# Designing an antibody fragment against immunity protein 53

Our target was immunity protein 53 of a polymorphic toxin system, from Actinomycetes.

Target sequence: MIRFDLAEFAAAVHRCAPRWERAGIRWTLTFGPEYDKPAAWVDCETGDSTGHLIVWTSGEAELDTADLTTGIVHPTHYDLTGPQELHTCLDELTNRLTGTV

Starting antibody Fv, with heavy and light chains each numbered sequentially: VH: DVQLQESGPSLVKPSQTLSLTCSVTGDSTKVYLISWIRKFPGNRLEYMGYVNNLGKTNYNPSLKSRISITRDTSKNQYYLDLNSVTTEDTATYYCANDLNFYWGQGTLVTVSA VL: DIVLTQSPATLSVTPGNSVSLSCRASQSIGYDLHWYQQKSHESPRLLIKFASILESGIPSRFSGSGSGTDFTLSINSVETEDFGMYFCQQLLKDPSTFGGGTKLEIK

Here is the predicted structure of the unmutated complex.
């Protein structure tokens, strides 16, 4: 069983943060409780959309984005095998918030 | 998808204002930042500045007294004004979306008497 | 401003050989370094984003590495369509800046 390092997730989020902030995208990083199946997640919001990417120490991740003007929600599940795939998830989050999906 | 297209005059006289339009097509409600970049003869690129979805602008200090970047969200258009041009402002001008790494096709502007 | 220094300015190579292009930043930019190819009369084409992420549709012979101040674009087995200009860009600090470019030309 792979144990995914949530510190690597936090580092990846902080690499994206200047990009989000320049574009006027608000973001918040949260670490969940340390028991059972620990997780961390980032929430992003614009005036038109929200995004939520959660990563568990199991390597599971879920990306949920919502278009606030239409109400359409777009969920995606990932099974991460290493920290390199975090860039893919975060890029997808950004592209969905900005309409390039 | 989102596409960017620059338009405006190809020839501007010295001391005039260079005015360009970036037209955004596709799902333009998702374009959160538009920047302007120019490429001089000799292949030097210069980032001119940007405007974001909150209306915040940021300009290259080298251009700050001469540059204005504005937007009209009802028309999905973004504008570059560069005042008091000289022949040194001859370049290919691009609009771009830095967040998603999209570039327009570019438009050559020559500043000549 | 963060200065990006690309070297060499010109690189002559025989197709089939491999090359590396350097981009050095005047201060740490973490991973915020992006590589473009630009052929005559075309818009810049993104190759690599965030130092090492290959853009979709870009051939796998392109790769990027580095962090902080020292970055490398590698092209394994250069092909004739690869000749042109290569630029690096940072988007971490305003104003965004570009390197001076490396011209890749046939030997």
């Amino acid at each position: 069983m792979i144990r995914f390092d949530l510190a690597e997730f936090a580092a990846a989020v902080h690499r994206c943060a200047p990009r989000w902030e320049r574009a006027g995208i608000r973001w918040t990083l949260t670490f969940g409780p340390e028991y059972d199946k620990p997780a961390a997640w980032v929430d992003c919001e614009t005036g038109d959309s929200t995004g939520h990417l959660i990563v568990w120490t199991s390597g599971e991740a879920e990306l949920d984005t919502a278009d606030l003007t239409t109400g359409i929600v777009h969920p995606t599940h990932y099974d991460l095998t290493g920290p390199q795939e975090l860039h893919t998830c975060l890029d997808e989050l950004t592209n969905r918030l900005t309409g390039t999906v | 998808d989102v596409q960017l297209q620059e338009s405006g005059p190809s020839l501007v006289k010295p001391s005039q204002t260079l005015s360009l339009t970036c037209s955004v097509t596709g799902d333009s409600t998702k374009v959160y930042l538009i920047s302007w970049i120019r490429k001089f003869p000799g292949n030097r690129l210069e980032y001119m500045g940007y405007v974001n979805n909150l209306g915040k602008t940021n300009y290259n200090p080298s251009l700050k007294s001469r540059i204005s970047i504005t937007r009209d969200t009802s028309k999905n258009q973004y504008y570059l004004d560069l005042n008091s041009v000289t022949t040194e402002d001859t370049a290919t001008y691009y609009c771009a979306n830095d967040l998603n790494f999209y570039w327009g096709q570019g438009t050559l502007v020559t500043v000549s008497a | 401003d963060i200065v990006l220094t690309q070297s060499p300015a010109t690189l002559s190579v025989t197709p089939g050989n491999s090359v590396s292009l350097s981009c050095r930043a005047s201060q740490s930019i973490g991973y915020d370094l992006h590589w473009y190819q630009q052929k005559s009369h075309e818009s810049p084409r993104l190759l690599i984003k965030f130092a090492s992420i290959l853009e979709s549709g870009i051939p796998s012979r392109f790769s990027g590495s580095g962090s902080g101040t020292d970055f490398t674009l590698s092209i394994n087995s250069v092909e004739t369509e690869d000749f042109g200009m290569y630029f690096c860009q940072q988007l971490l600090k305003d104003p965004s800046t570009f390197g001076g470019g490396t011209k890749l030309e046939i030997k």

All structures and binding effects here are model predictions, and experiments might tell a different story.

## The second CDR of each chain

We began with light L54F, and predicted affinity for the target rose relative to the starting antibody. The leucine, in CDR-L2, had made no lasting contact. Phenylalanine rested against the target's helical Q84 and hydrogen-bonded to it through its own backbone, so the broad ring may have helped seat the loop.

The heavy chain shifted too. Its D98, L99 and F101 gained contacts with the target's R19 and W20, while heavy Y47 and D98 lost polar links to R22, and heavy N100 lost one to T98. This design became the reference, our best so far and the base for the next substitution.

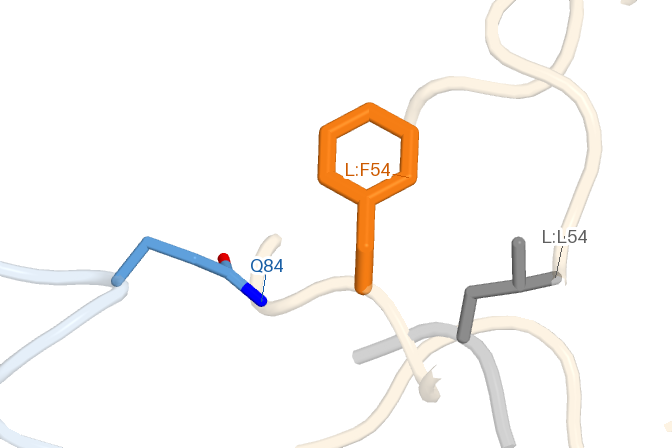
Light L54F beside the target's Q84, with the old side chain in gray, the new one in orange and target residues in blue. These views use one predicted model apiece and draw its polar contacts as dashes; a bond that most other predictions lack is treated as absent in the text.

Next came heavy L54Y, and the modelled grip on the target tightened. In CDR-H2, leucine had lain against the target's loop residue G24. Tyrosine kept that contact and added a hydrogen bond to the backbone of G47. Glycine leaves the backbone exposed, which probably suited a long side chain tipped with a hydroxyl. The reference now carried both substitutions.

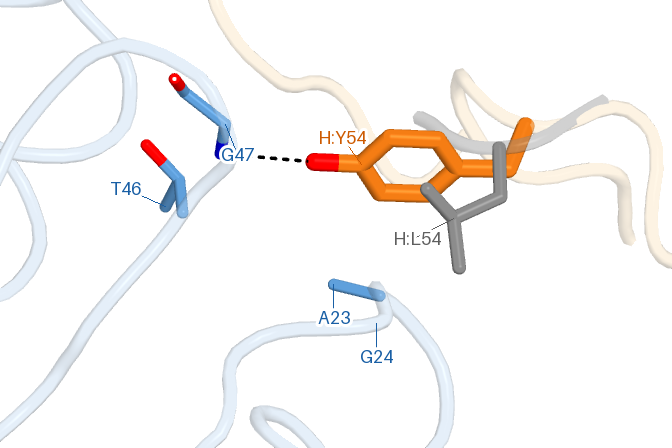
Heavy L54Y with the target's A23, G24, T46 and G47.

## Light CDR3 and the heavy-chain loops

According to the prediction, light L91K made the binder much worse at holding the target. Leucine and lysine made the same backbone hydrogen bond from CDR-L3 to the target's R22. Around them, some packing was gained and some lost, including that of heavy V31 on T46, light F50 on R15 and light I53 on P83. A plausible cause was the positive charge brought close to the target's R19 and R22. We kept leucine.

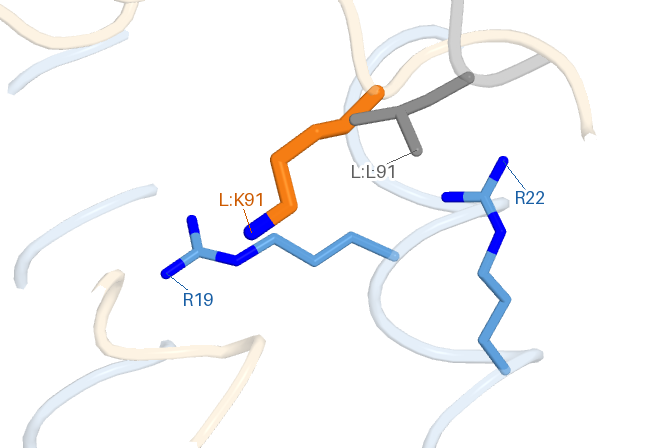
Light L91K with the target's R19 and R22.

When heavy T29V was introduced into the reference, computed binding declined sharply. Neither side chain at this CDR-H1 position made steady contact with the target. Heavy N100 gained a hydrogen bond to the target's N95, while light I53 and F54 lost contacts with P83 and Q84. Removing the hydroxyl may have altered the loop, but the contacts offered no direct explanation. Threonine stayed.

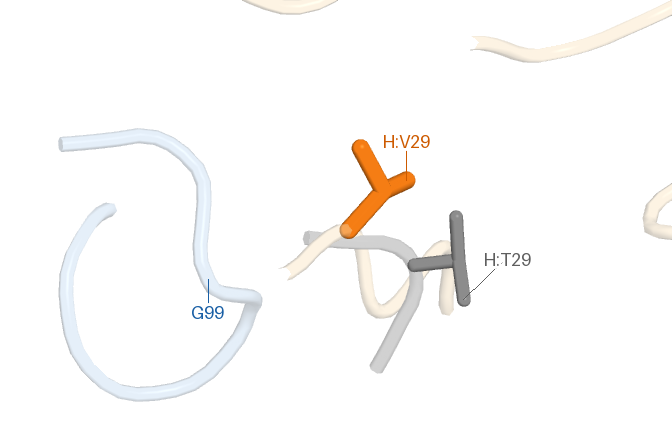
Heavy T29V with the target's G99.

With heavy N52D applied, contact with the target was expected to weaken greatly. The asparagine in CDR-H2 had hydrogen-bonded to the backbone of the target's R22 and leaned on A23. The aspartate design could not be placed reliably, leaving no new contacts to inspect. An amide can donate a hydrogen bond to a backbone carbonyl and a carboxylate cannot, which may have mattered more than any attraction to the arginine. We retained asparagine.

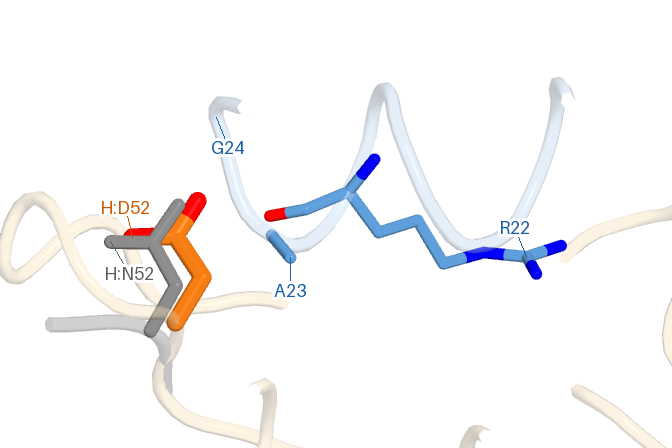
Heavy N52D, laid onto the earlier design's pose, with the target's R22, A23 and G24.

For the heavy Y50L/F101M design, predicted affinity fell far below that of the reference. Heavy Y50 in CDR-H2 had lain against the target's R22, and heavy F101 in CDR-H3 against R19. Without these rings, the binding arrangement was too uncertain to read. Aromatic faces pair well with arginine, so either loss could have hurt, and we could not separate them. Both rings stayed.

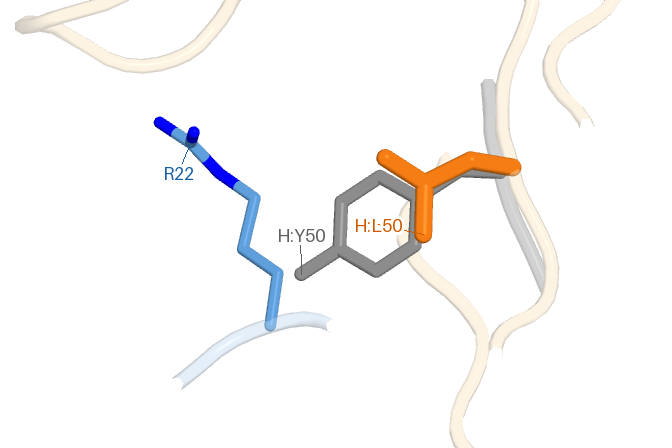
Heavy Y50L, laid onto the earlier design's pose, with the target's R22.

The modelled grip of the heavy K30N design loosened considerably. From CDR-H1, lysine had formed a salt bridge with D67, on a target strand, and had packed against T98 and G99. Asparagine lost the bridge and only grazed those two residues. Heavy V31 also came away from the target's T46, although heavy Y32 gained contact with T98. A short, neutral side chain apparently could not replace lysine's reach and charge, so lysine remained.

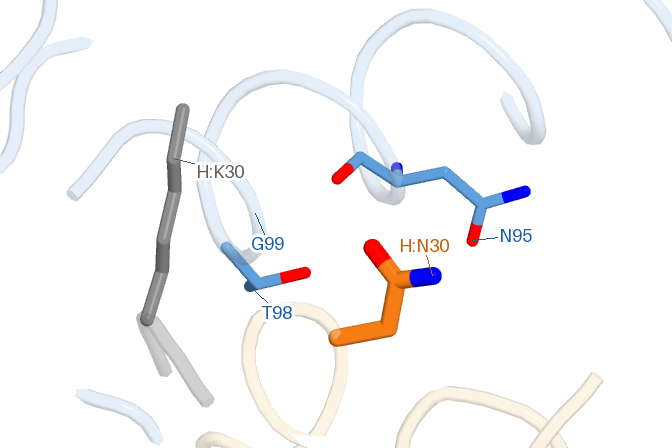
Heavy K30N, with the old binder laid onto the new pose, beside the target's N95, T98 and G99.

## Along the target's arginine-rich helix

Light F50Y, by the prediction, left the binder worse at holding the target. The phenylalanine in CDR-L2 had packed against the target's R15, R19 and H87. Tyrosine still touched R15 and H87 and bonded to the backbone of R15, but it traded the packing on R19 for a hydrogen bond. Notice that extra hydrogen bonds brought no predicted benefit, perhaps because they did not repay the cost of stripping water from the hydroxyl. We kept phenylalanine.

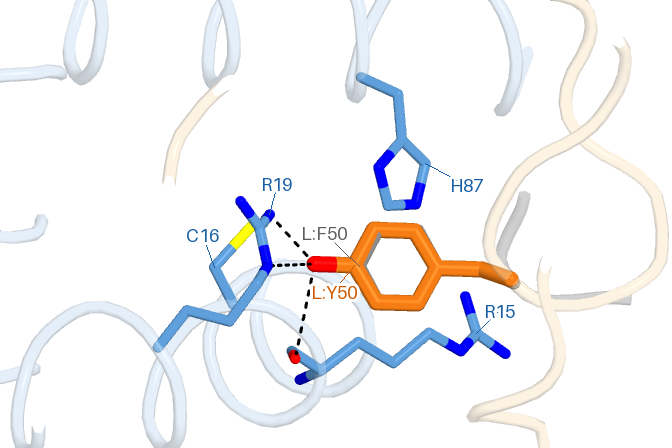
Light F50Y with the target's R15, C16, R19 and H87.

On introducing heavy L99F, we saw computed binding decline steeply. This CDR-H3 leucine had sat between two target helices, touching R19, W20 and A23 on one and T94 and T98 on the other, with its backbone bonded to R19. The phenylalanine design had no dependable placement on the target. Its rigid ring was probably too bulky for that niche, and leucine stayed.

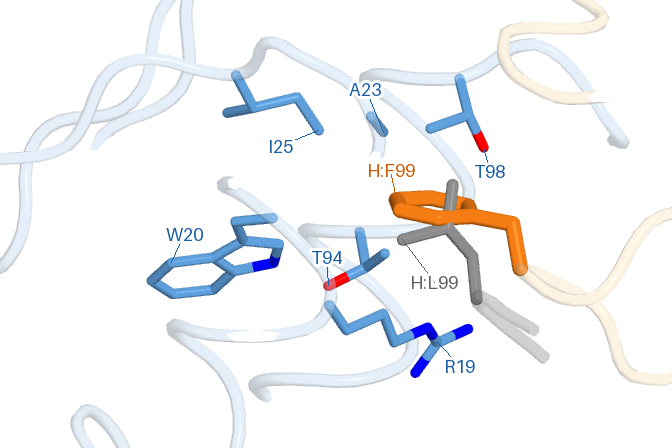
Heavy L99F with the target's R19, W20, A23, I25, T94 and T98.

When heavy Y32F/light L91Y was applied, contact with the target was predicted to strengthen. Heavy Y32 had only brushed the target's T98 and T100, and its replacement made no steady contact. Light Y91 preserved the backbone hydrogen bond to R22 and added packing against both R19 and R22.

Recall that lysine had fared badly at this light-chain position. An uncharged ring would seem a more natural neighbor for arginines, but neither substitution was tested alone, so the credit belonged to the pair. Both entered the reference.

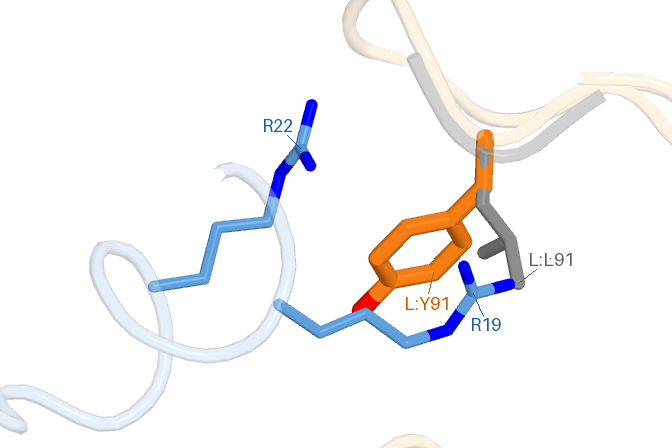
Light L91Y with the target's R19 and R22.

## Heavy CDR1 and its surroundings

For heavy V31T, predicted affinity stayed about level with the reference. Valine had nestled against the target's loop residues I25 and T46. The similarly shaped threonine gave up that packing, and a backbone-to-backbone hydrogen bond appeared with L97. The exchange may simply have balanced out, and we kept valine.

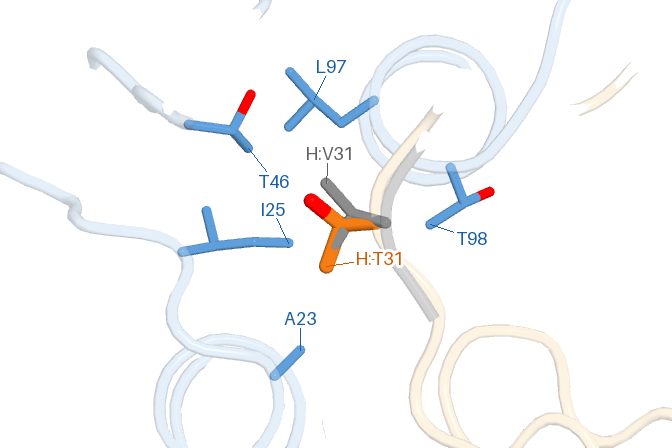
Heavy V31T with the target's A23, I25, T46, L97 and T98.

The computed grip of the heavy K30R design neither tightened nor loosened appreciably. Arginine maintained lysine's salt bridge with the target's D67, added packing on D67 and G99, and hydrogen-bonded to the backbone of R96. Together with the asparagine result, this suggested that a long, positive side chain was what counted, with little to gain from the extra contacts. The reference kept lysine.

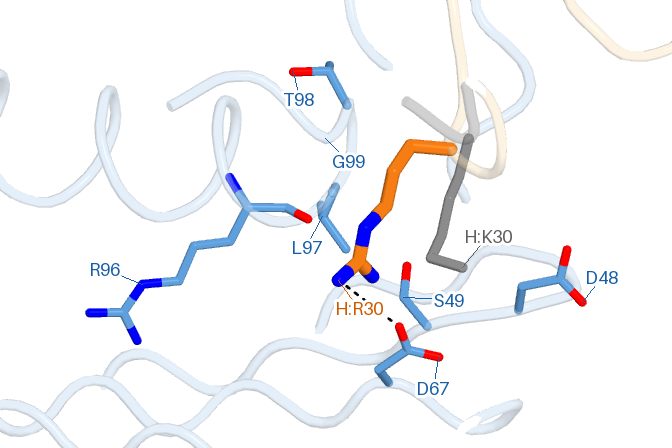
Heavy K30R with the target's D48, S49, D67, R96, L97, T98 and G99.

According to the prediction, heavy V31S/light F54L made the binder no better or worse at holding the target. Serine lost the valine's packing on the target's I25 and T46. The restored leucine scarcely reached Q84, and light I53 slipped off P83.

The contacts did not explain why these losses cost so little. Since light L54F had helped earlier, its value may have depended on the surrounding sequence, or the serine may have compensated. Neither substitution was adopted.

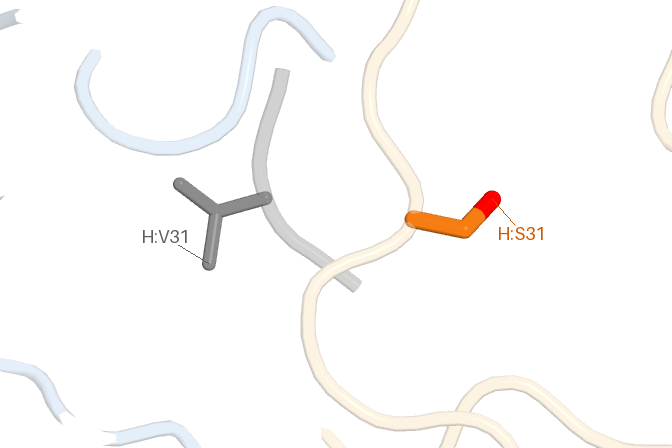
Heavy V31S, with the old binder laid onto the new pose and no target residue close enough to draw.

## Light CDR2 and heavy CDR3

When light F54R went into the reference, modelled binding declined sharply. Arginine kept neither the packing nor the backbone hydrogen bond with the target's Q84, and light I53 again left P83. Heavy N100 gained hydrogen bonds to N95, T98 and T100, evidently without making up the loss. Leucine had been tolerated here with little contact, so the trouble may have been arginine's charge or length more than the missing ring. Phenylalanine stayed.

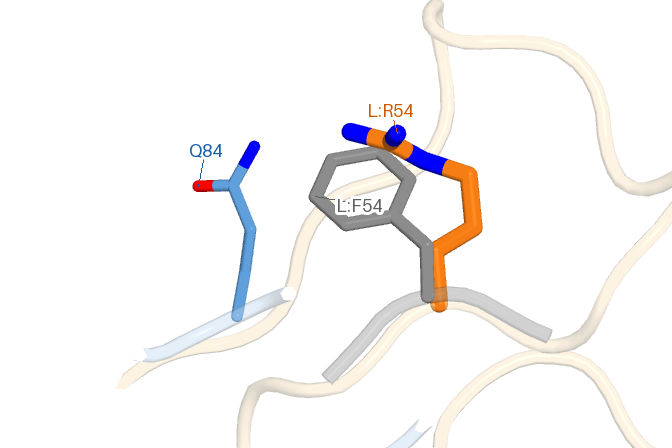
Light F54R with the target's Q84.

With heavy L99I applied, contact with the target was expected to weaken substantially. In this reference, leucine had touched the target's R19, A23, I25, T94 and T98. Isoleucine lost A23 and I25, although heavy N100 gained a hydrogen bond to N95. The two side chains have the same size, but isoleucine branches nearer the backbone. With phenylalanine also disfavored, the niche appeared to select for leucine's shape, and we kept it.

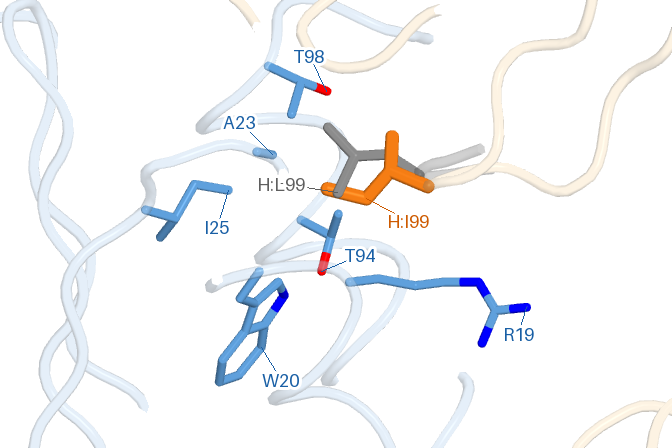
Heavy L99I with the target's R19, W20, A23, I25, T94 and T98.

## The whole interface

The best design overall combined heavy Y32F/L54Y with light L54F/L91Y. It was predicted to bind far better than the starting antibody, and its interface was modelled with confidence.

Its sequence was: VH: DVQLQESGPSLVKPSQTLSLTCSVTGDSTKVFLISWIRKFPGNRLEYMGYVNNYGKTNYNPSLKSRISITRDTSKNQYYLDLNSVTTEDTATYYCANDLNFYWGQGTLVTVSA VL: DIVLTQSPATLSVTPGNSVSLSCRASQSIGYDLHWYQQKSHESPRLLIKFASIFESGIPSRFSGSGSGTDFTLSINSVETEDFGMYFCQQYLKDPSTFGGGTKLEIK

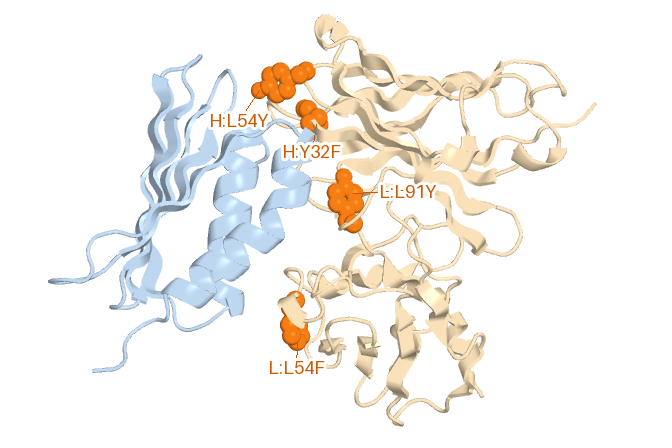
The final complex, with the target in pale blue, the binder in pale orange and side chains that differ from the start as orange spheres.

So what did this target want? The predictions favored leucine at heavy 99, between the helices, and an amide at heavy 52, against the backbone of the target's R22. They favored aromatic rings around the target's arginines, at heavy 50 and 101 and light 50 and 91, though only light 50 had its ring altered or introduced on its own. Light D94 and K49 supplied salt bridges to R22 and D91 but were never varied.

Farther out, the predictions favored lysine or arginine at heavy 30 for the target's D67, tyrosine at heavy 54 for the backbone of G47, and a nonpolar residue at light 54 near Q84. Heavy 31 tolerated small polar replacements. They argued against positive charge at light 91 or 54, aspartate at heavy 52, a hydroxyl on the light 50 ring, valine at heavy 29, and a bulkier or differently branched side chain at heavy 99.